Ranking minibinder variants against the CheB methylesterase domain

The target is the CheB-type methylesterase domain of the protein-glutamate methylesterase/protein-glutamine glutaminase from Thermotoga maritima, an enzyme that removes methyl groups from chemotaxis receptors. The site is formed mostly by helices and their neighboring loops, and it mixes nonpolar side chains with charged ones. The binder is a 64-residue helical minibinder.

Target sequence: PAVSGKIVVIGSSTGGPRSLDMIIPNLPKNFPAPIVVVQHMPPGFTKSLAMRLDSTSELTVKEAEDGEEVKPGFVYIAPGDFHLGLKAQNGKVFFFLDKSDKINNVRPAVDFTLDKAAEIYKSKTIAVILTGMGKDGTKGAFKVKFYGGTVIAEDKETCVVFGMPKSVIEEGYADYVLPAYKIPEKLIELV

Starting binder sequence: SEEEAEDKALEKLYWDGLDEFNRAERRHLAGEEDPPGSPEEVKEADELLAALQEYMMRRRAERQ

Predicted starting complex, target first:
């Protein structure tokens, strides 16, 4: 079932909080899309990340909860050691937490969340793949492109580790390659 | 536990270091001072914060 609005899914690993500090606080209070962040971090650390970003942002930033409705005005951080999924019900979208095996040796995995988001939001999915080691997010980015969505990769200029965005770029899935400080204005343009 | 206290201390060290880095970068972009150190030294600071992040992830992952 199609939903009416867009979604932004951001994936990051090593160096991610630095890039997130350049992006999330620079988004306006009335940003019209929910934002879901999958940062490779252990439990507890993801709560701290949410609290930190909330303190500097006009949007409300919180750790995602099982069964919670996905709404604009919020930035949801995937809790450490759970995969964060999405499911559609009666025209609304809800989170679910999943303890299935690690994907790409991580939990949460960007690929898991992007897979679910792309299937629901189709061409209205915007994926942002930021600094990090490995390839998590690349398979998800393919699925986003398959459904006609948009993929932004962080440019090497601002990456602590140019791995995850490099993988997305090399596969040809990135529609935009931008330094972290230019990503907020692109997101505002696309939503 | 002692392990939990160490995890919280490492976490605080990480966030404090990131805050310091961001403050220095912000002052530099505003033209208030030269960057702290050479490009190589800035890269090394980034690498140390990244290594701390990875270490904390490995420590927590080994909790089984």

All structures here are computed, and each outcome reflects how a structure prediction model rates a variant's interface, with nothing measured. Every round makes an edit to the incumbent, the best design so far, and compares the variant with it.

Round 1. The edit R60W, near the end of the binder's second helix, is predicted to stabilize the complex greatly. With Arg60, the binder cannot be placed reliably on the target, so there are no earlier contacts to compare. Trp60 rests against target loop residues Pro42, Pro43 and Asp81. Proline rings pair well with the flat face of an aromatic side chain, so the indole plausibly provides an anchor that a flexible arginine does not. This variant becomes the incumbent.

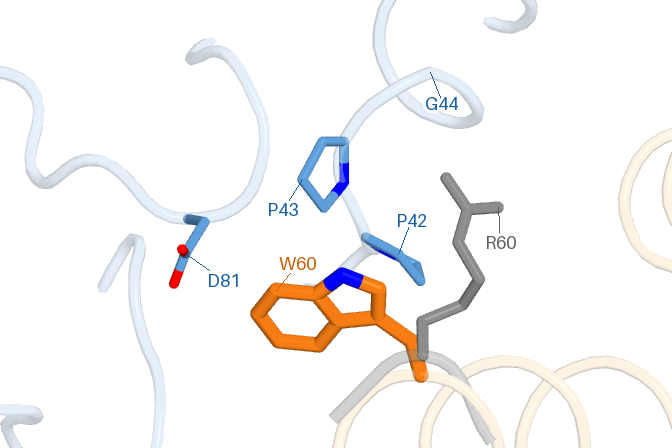
R60W is shown with the old side chain in gray, the new one in orange, and target Pro42, Pro43, Gly44 and Asp81 in blue. Here and below, any dashes link polar atoms that lie close in one sampled model; the discussion ignores those that don't recur across predictions.

Round 2. W60Y puts a different aromatic ring at the same position and is disfavored by the calculation. Tyr60 still lies against target Pro42, Pro43 and Asp81, and it adds a hydrogen bond to Asp81. Elsewhere, binder Tyr14 and Trp15 lose their packing against target Phe45, with Tyr14 now meeting target Met41. The broader surface of tryptophan may be worth more here than an extra hydrogen bond, which must compete with water. Trp60 stays.

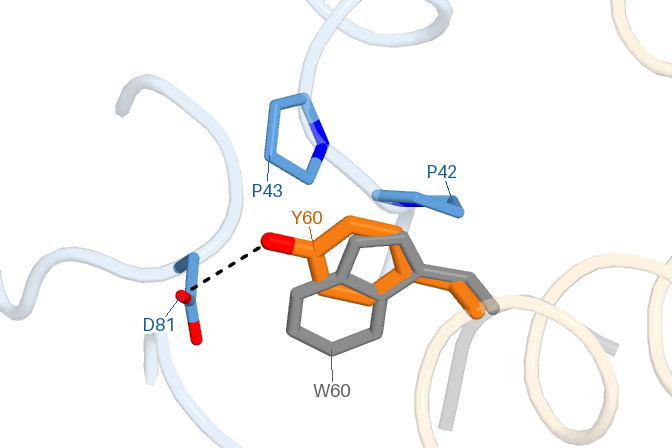
W60Y is shown beside target Pro42, Pro43 and Asp81.

Round 3. In the binder's first helix, D19E is expected to hurt a great deal. Both Asp19 and Glu19 form a salt bridge with target Arg52, so the contacts do not explain the difference. Glutamate carries the same charge on a chain one methylene longer, and it may pay more in strain or lost flexibility to make the same pair. The incumbent keeps Asp19.

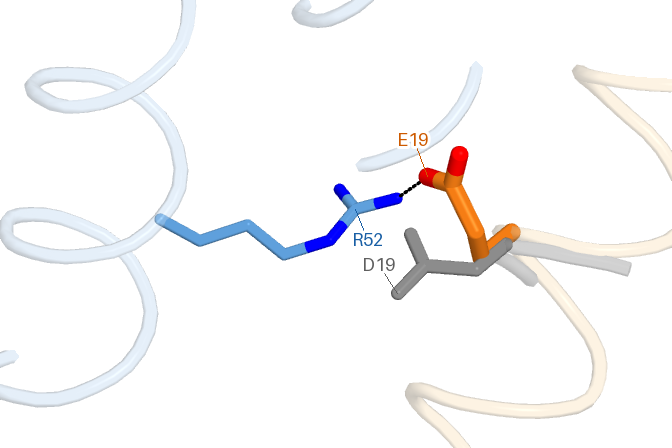
D19E appears opposite target Arg52.

Round 4. The calculation favors M56I, an edit in the second helix. Methionine and isoleucine both press against target Phe45, and no new partner accounts for the gain. One possible reason is that the branched, less flexible isoleucine offers the aromatic ring a firmer nonpolar surface and gives up less freedom on binding. The incumbent is now R60W+M56I.

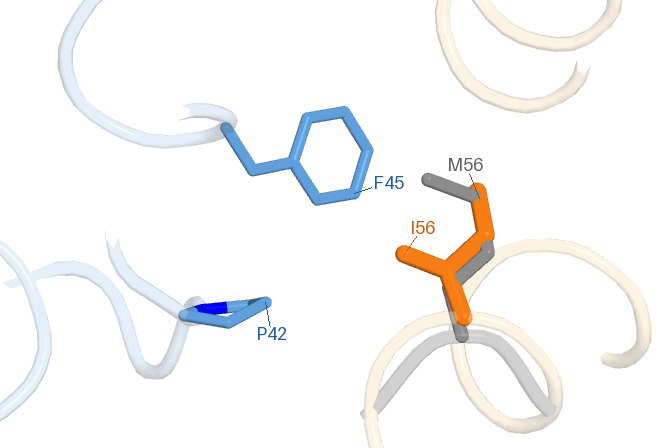
M56I is drawn with target Pro42 and Phe45.

Round 5. D19E, now made alongside Ile56, is predicted to destabilize the complex. The salt bridge to target Arg52 again survives, but two hydrogen bonds disappear: one from binder Glu11 to the backbone of target Phe45, and one from binder Trp15 to target Ser48. Fitting in the longer acid may nudge the first helix. Two backgrounds now agree that matching the charge is not enough, and Asp19 remains.

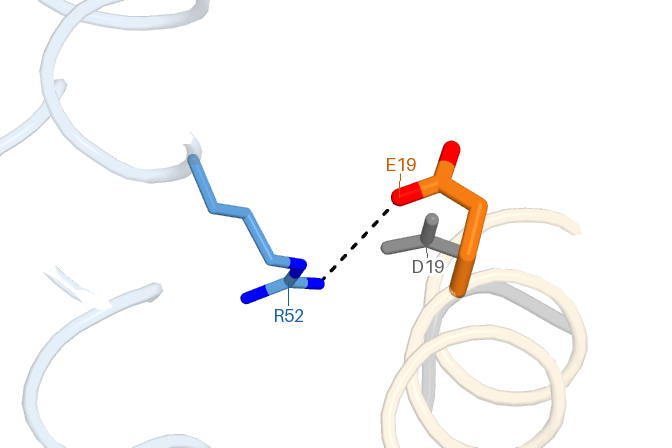
D19E is shown with target Arg52.

Round 6. N22W, farther along the first helix, is expected to hurt. Binder Asn22 makes a hydrogen bond to target Asp21. Trp22 also makes one, and it spreads over target Arg18, Asp21 and Met22. Meanwhile, the same two hydrogen bonds are lost as in round 5, and binder Met57 comes away from target His40. The large ring seems to gain its local contacts at the expense of the wider fit, and the edit is dropped.

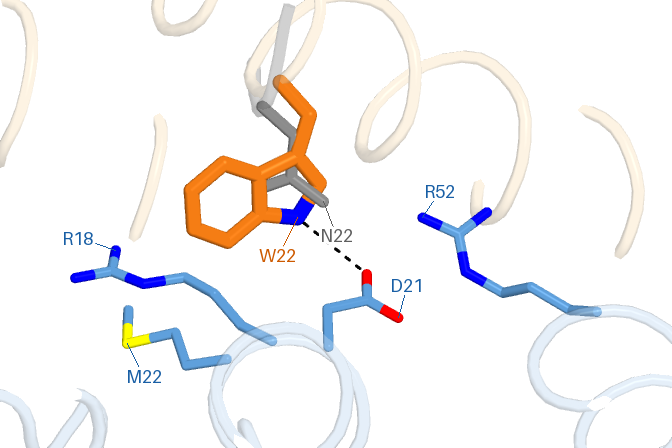
N22W is pictured among target Arg18, Asp21, Met22 and Arg52.

Round 7. Y14F removes a hydroxyl group from the first helix and is probably disfavored by the calculation. Phe14 lies against target Pro17 and Phe45 just as Tyr14 does. However, binder Glu11 loses its hydrogen bond to the target Phe45 backbone, and binder Trp15 loses its bond to target Ser48. The hydroxyl has no evident hydrogen-bond partner on the target, so any benefit from it may be indirect. Tyr14 is retained.

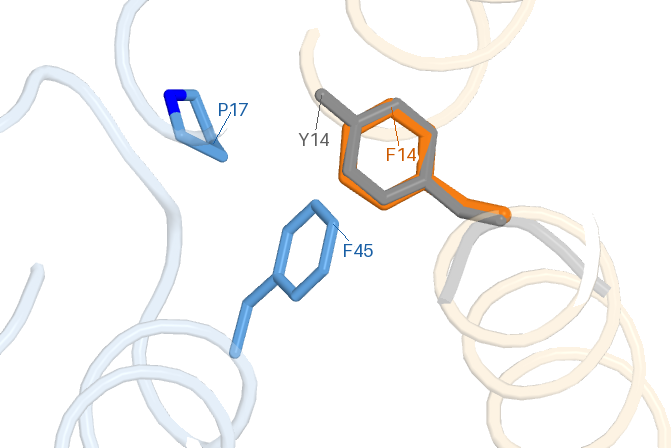
Y14F is shown next to target Pro17 and Phe45.

Round 8. At the next position, W15I is predicted to destabilize the complex severely. Binder Trp15 touches target Pro17, Met41, Phe45, Ser48, Leu49 and Arg52, with a hydrogen bond to Ser48. Ile15 reaches only Phe45 and Arg52, and binder Glu11 loses its bond to the target backbone. New contacts farther along the helix, including a salt bridge from binder Glu25 to target Arg18, do not compensate. Isoleucine is hydrophobic but apparently too small to cover this broad patch, so Trp15 stays.

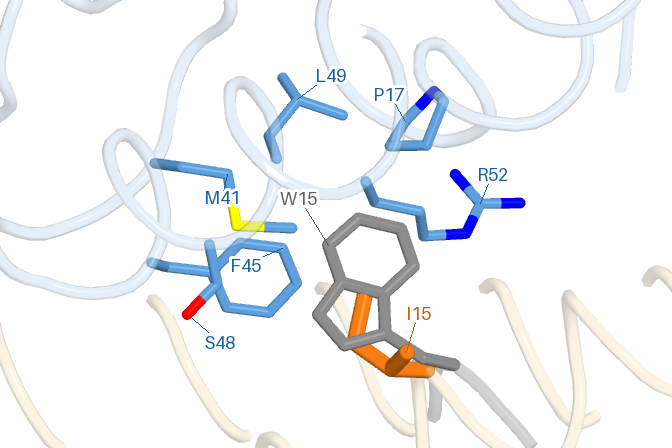
W15I is drawn with target Pro17, Met41, Phe45, Ser48, Leu49 and Arg52.

Round 9. D46N, in the second helix, leaves the predicted stability about the same. Binder Asp46 forms a salt bridge with target Arg18, whereas the neutral Asn46 only grazes target Arg18 and Val160. Binder Glu11 also gives up its hydrogen bonds to target Phe45 and Ser48. The salt bridge may contribute little overall, as is common when both charges can be well solvated by water. With no advantage to the variant, the incumbent stands.

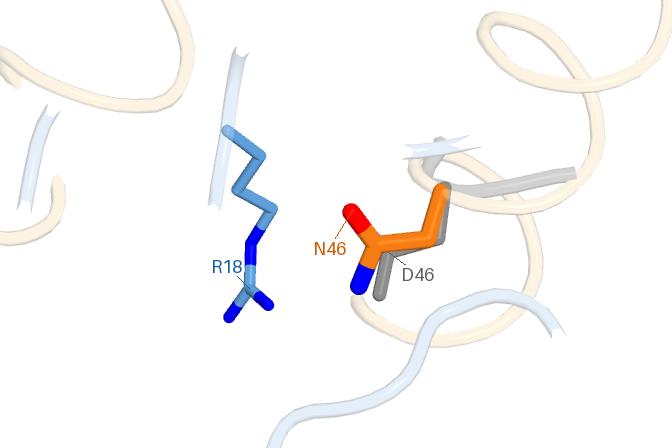
D46N appears beside target Arg18.

Round 10. W15F is expected to make little difference. Binder Phe15 keeps the tryptophan's contacts with target Met41, Ser48, Leu49 and Arg52, but not those with Pro17 and Phe45. The hydrogen bond to Ser48 goes, and a backbone hydrogen bond to Arg52 appears. Neighbors adjust too, with binder Tyr14 trading target Phe45 for Met41. Set against isoleucine, this suggests that an aromatic ring reaching target Met41 and Leu49 supplies much of what the position needs. The edit is not carried forward.

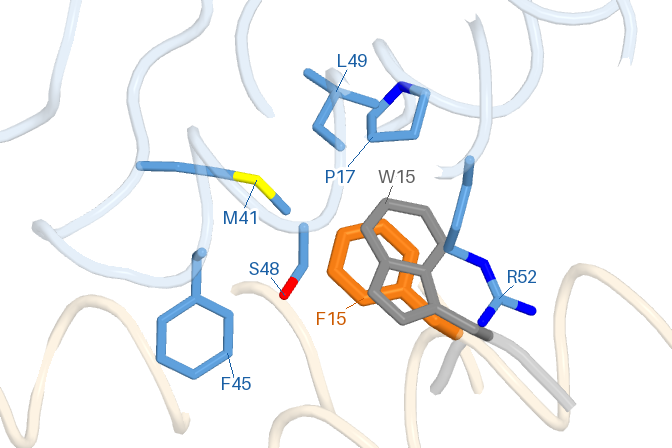
W15F is shown among target Pro17, Met41, Phe45, Ser48, Leu49 and Arg52.

Round 11. The calculation disfavors D46E. Binder Glu46 leans on target Val160 and lacks the aspartate's salt bridge to target Arg18, which now pairs with binder Glu25. Losing that bridge is unlikely to be the whole cause, since Asn46 does without it. The cost may lie in a wider rearrangement, in which target Phe45 loses its packing with binder Tyr14 and Trp15 as well as its backbone hydrogen bond with binder Glu11. Asp46 is kept.

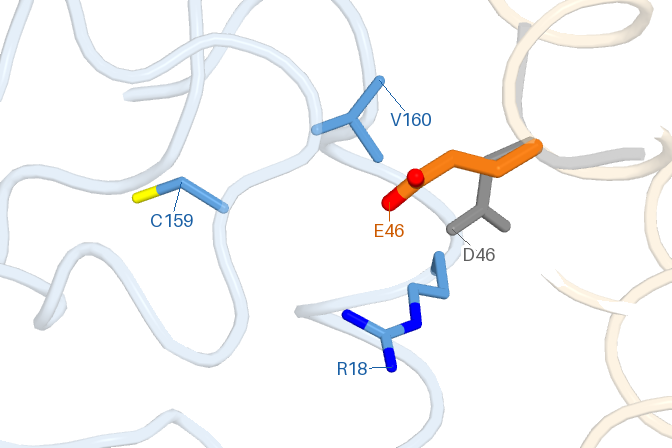
D46E is pictured with target Arg18, Cys159 and Val160.

Round 12. D46Y is predicted to leave the complex about as stable as before. Binder Tyr46 replaces the salt bridge with packing against target Arg18, and binder Lys43 gains a hydrogen bond to the backbone of target Cys159. Binder Phe21 parts from Arg18, and binder Glu11 loses the same hydrogen bonds as in round 9. Position 46 appears not to need a negative charge, and the loss of the Glu11 bonds seems too little by itself to explain earlier setbacks. The incumbent is unchanged.

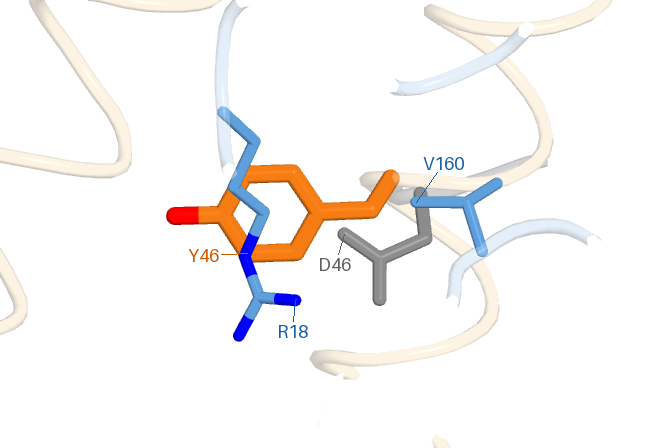
D46Y is drawn near target Arg18 and Val160.

Round 13. F21V, in the first helix, is expected to help. Binder Val21 touches target Arg18, as Phe21 does, but the surroundings change. Binder Asn22 gains a hydrogen bond to Arg18, binder Glu25 forms a salt bridge with it, and binder Asp46 settles against target Val160. A reasonable inference is that the smaller side chain leaves the arginine room to meet polar partners while still supporting it. The incumbent becomes R60W+M56I+F21V.

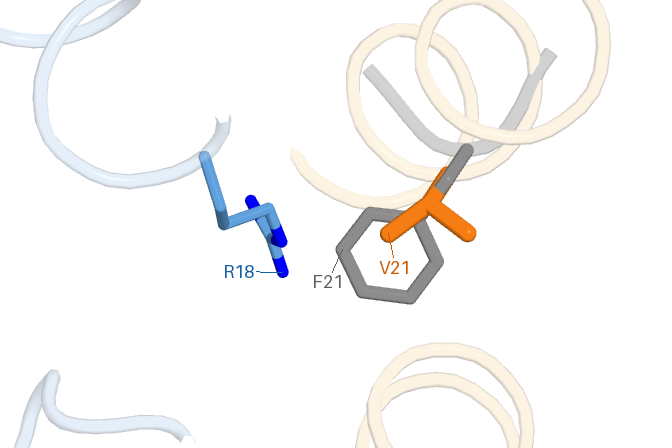
F21V is shown alongside target Arg18.

Round 14. The calculation is essentially indifferent to V42W, in the second helix. Binder Val42 only brushes target Arg18, and Trp42 finds no lasting contact with the target. Binder Asp46 also loses its packing against target Val160. This position seems to lie at the margin of the interface, where a larger side chain has little to engage. Val42 remains.

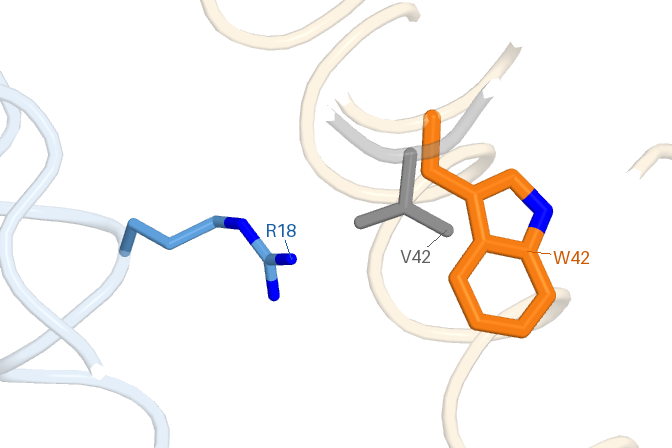
V42W is pictured with target Arg18.

Round 15. Q53S, also in the second helix, is expected neither to help nor to hurt appreciably. Binder Gln53 makes hydrogen bonds to the backbone of target Ser13 and Gly15 and rests against target Thr14. The shorter Ser53 keeps no consistent hold on that loop, so the contacts alone do not explain the tie. Perhaps the glutamine's bonds only just repay the cost of removing water from the polar groups involved. The incumbent retains Gln53.

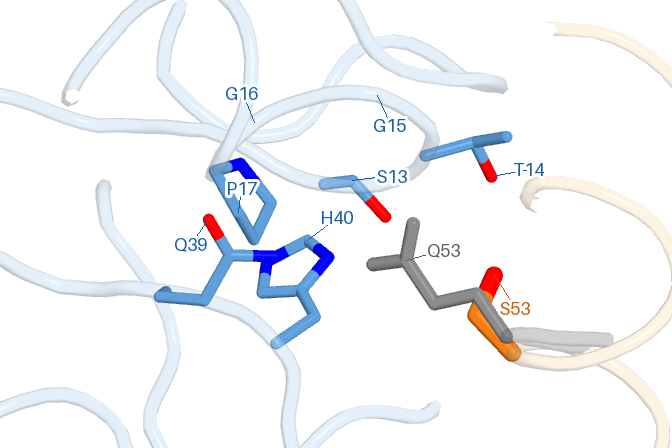
Q53S is shown with target Ser13, Thr14, Gly15, Gly16, Pro17, Gln39 and His40.

Round 16. W15F, this time in the presence of Val21, is predicted to destabilize the complex slightly. Binder Phe15 again meets target Met41, Ser48, Leu49 and Arg52, giving up Pro17, Phe45 and the hydrogen bond to Ser48. The backbone bond to target Arg52 seen in round 10 is absent, and binder Val21 loses contact with target Arg18. These differences may be why an edit that is neutral in one background carries a small cost in another. Trp15 stays.

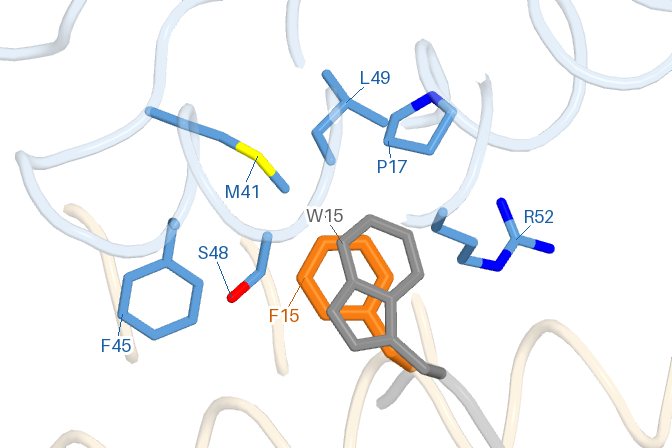
W15F appears with target Pro17, Met41, Phe45, Ser48, Leu49 and Arg52.

The best design overall is R60W+M56I+F21V. The calculation favors it by a wide margin over the start, and its interface is modelled with confidence.

Final binder sequence: SEEEAEDKALEKLYWDGLDEVNRAERRHLAGEEDPPGSPEEVKEADELLAALQEYIMRRWAERQ

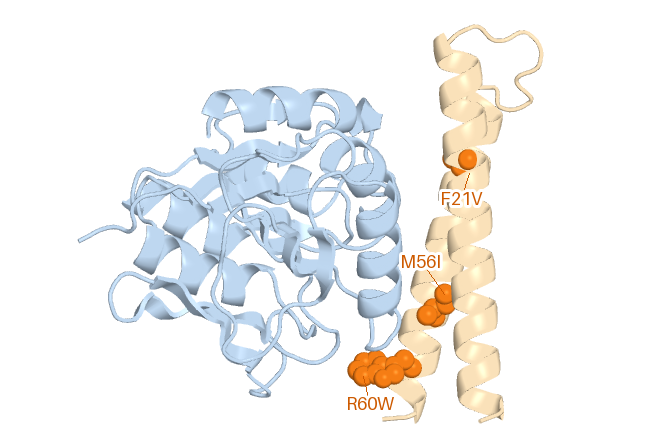
The whole final complex is shown with the target in pale blue, the binder in pale orange, and the side chains that differ from the start as orange spheres.

Against this target, the predictions favor a binder with two aromatic anchors. Position 60 lies on target Pro42, Pro43 and Asp81, where tryptophan is preferred to tyrosine and greatly preferred to arginine. Position 15 covers the patch around target Met41 and Leu49, where tryptophan does well and phenylalanine comes close. Target Phe45 is surrounded by binder Glu11, Tyr14, Trp15 and Ile56, with isoleucine favored over methionine at 56 and tyrosine probably favored over phenylalanine at 14. Binder Leu18, Glu54 and Met57 also make contacts, but their preferences are untested.

On the charged part of the site, the predictions favor compact side chains on the first helix: aspartate at 19 for target Arg52, asparagine at 22 for target Arg18 and Asp21, and valine at 21, where Arg18 also pairs with binder Glu25. Binder positions 42 and 53 tolerate the replacements tried, and position 46 accepts asparagine or tyrosine. The choices most clearly expected to hurt include isoleucine at 15, tryptophan at 22, and lengthening aspartate to glutamate at 19 or 46, even though that preserves the charge.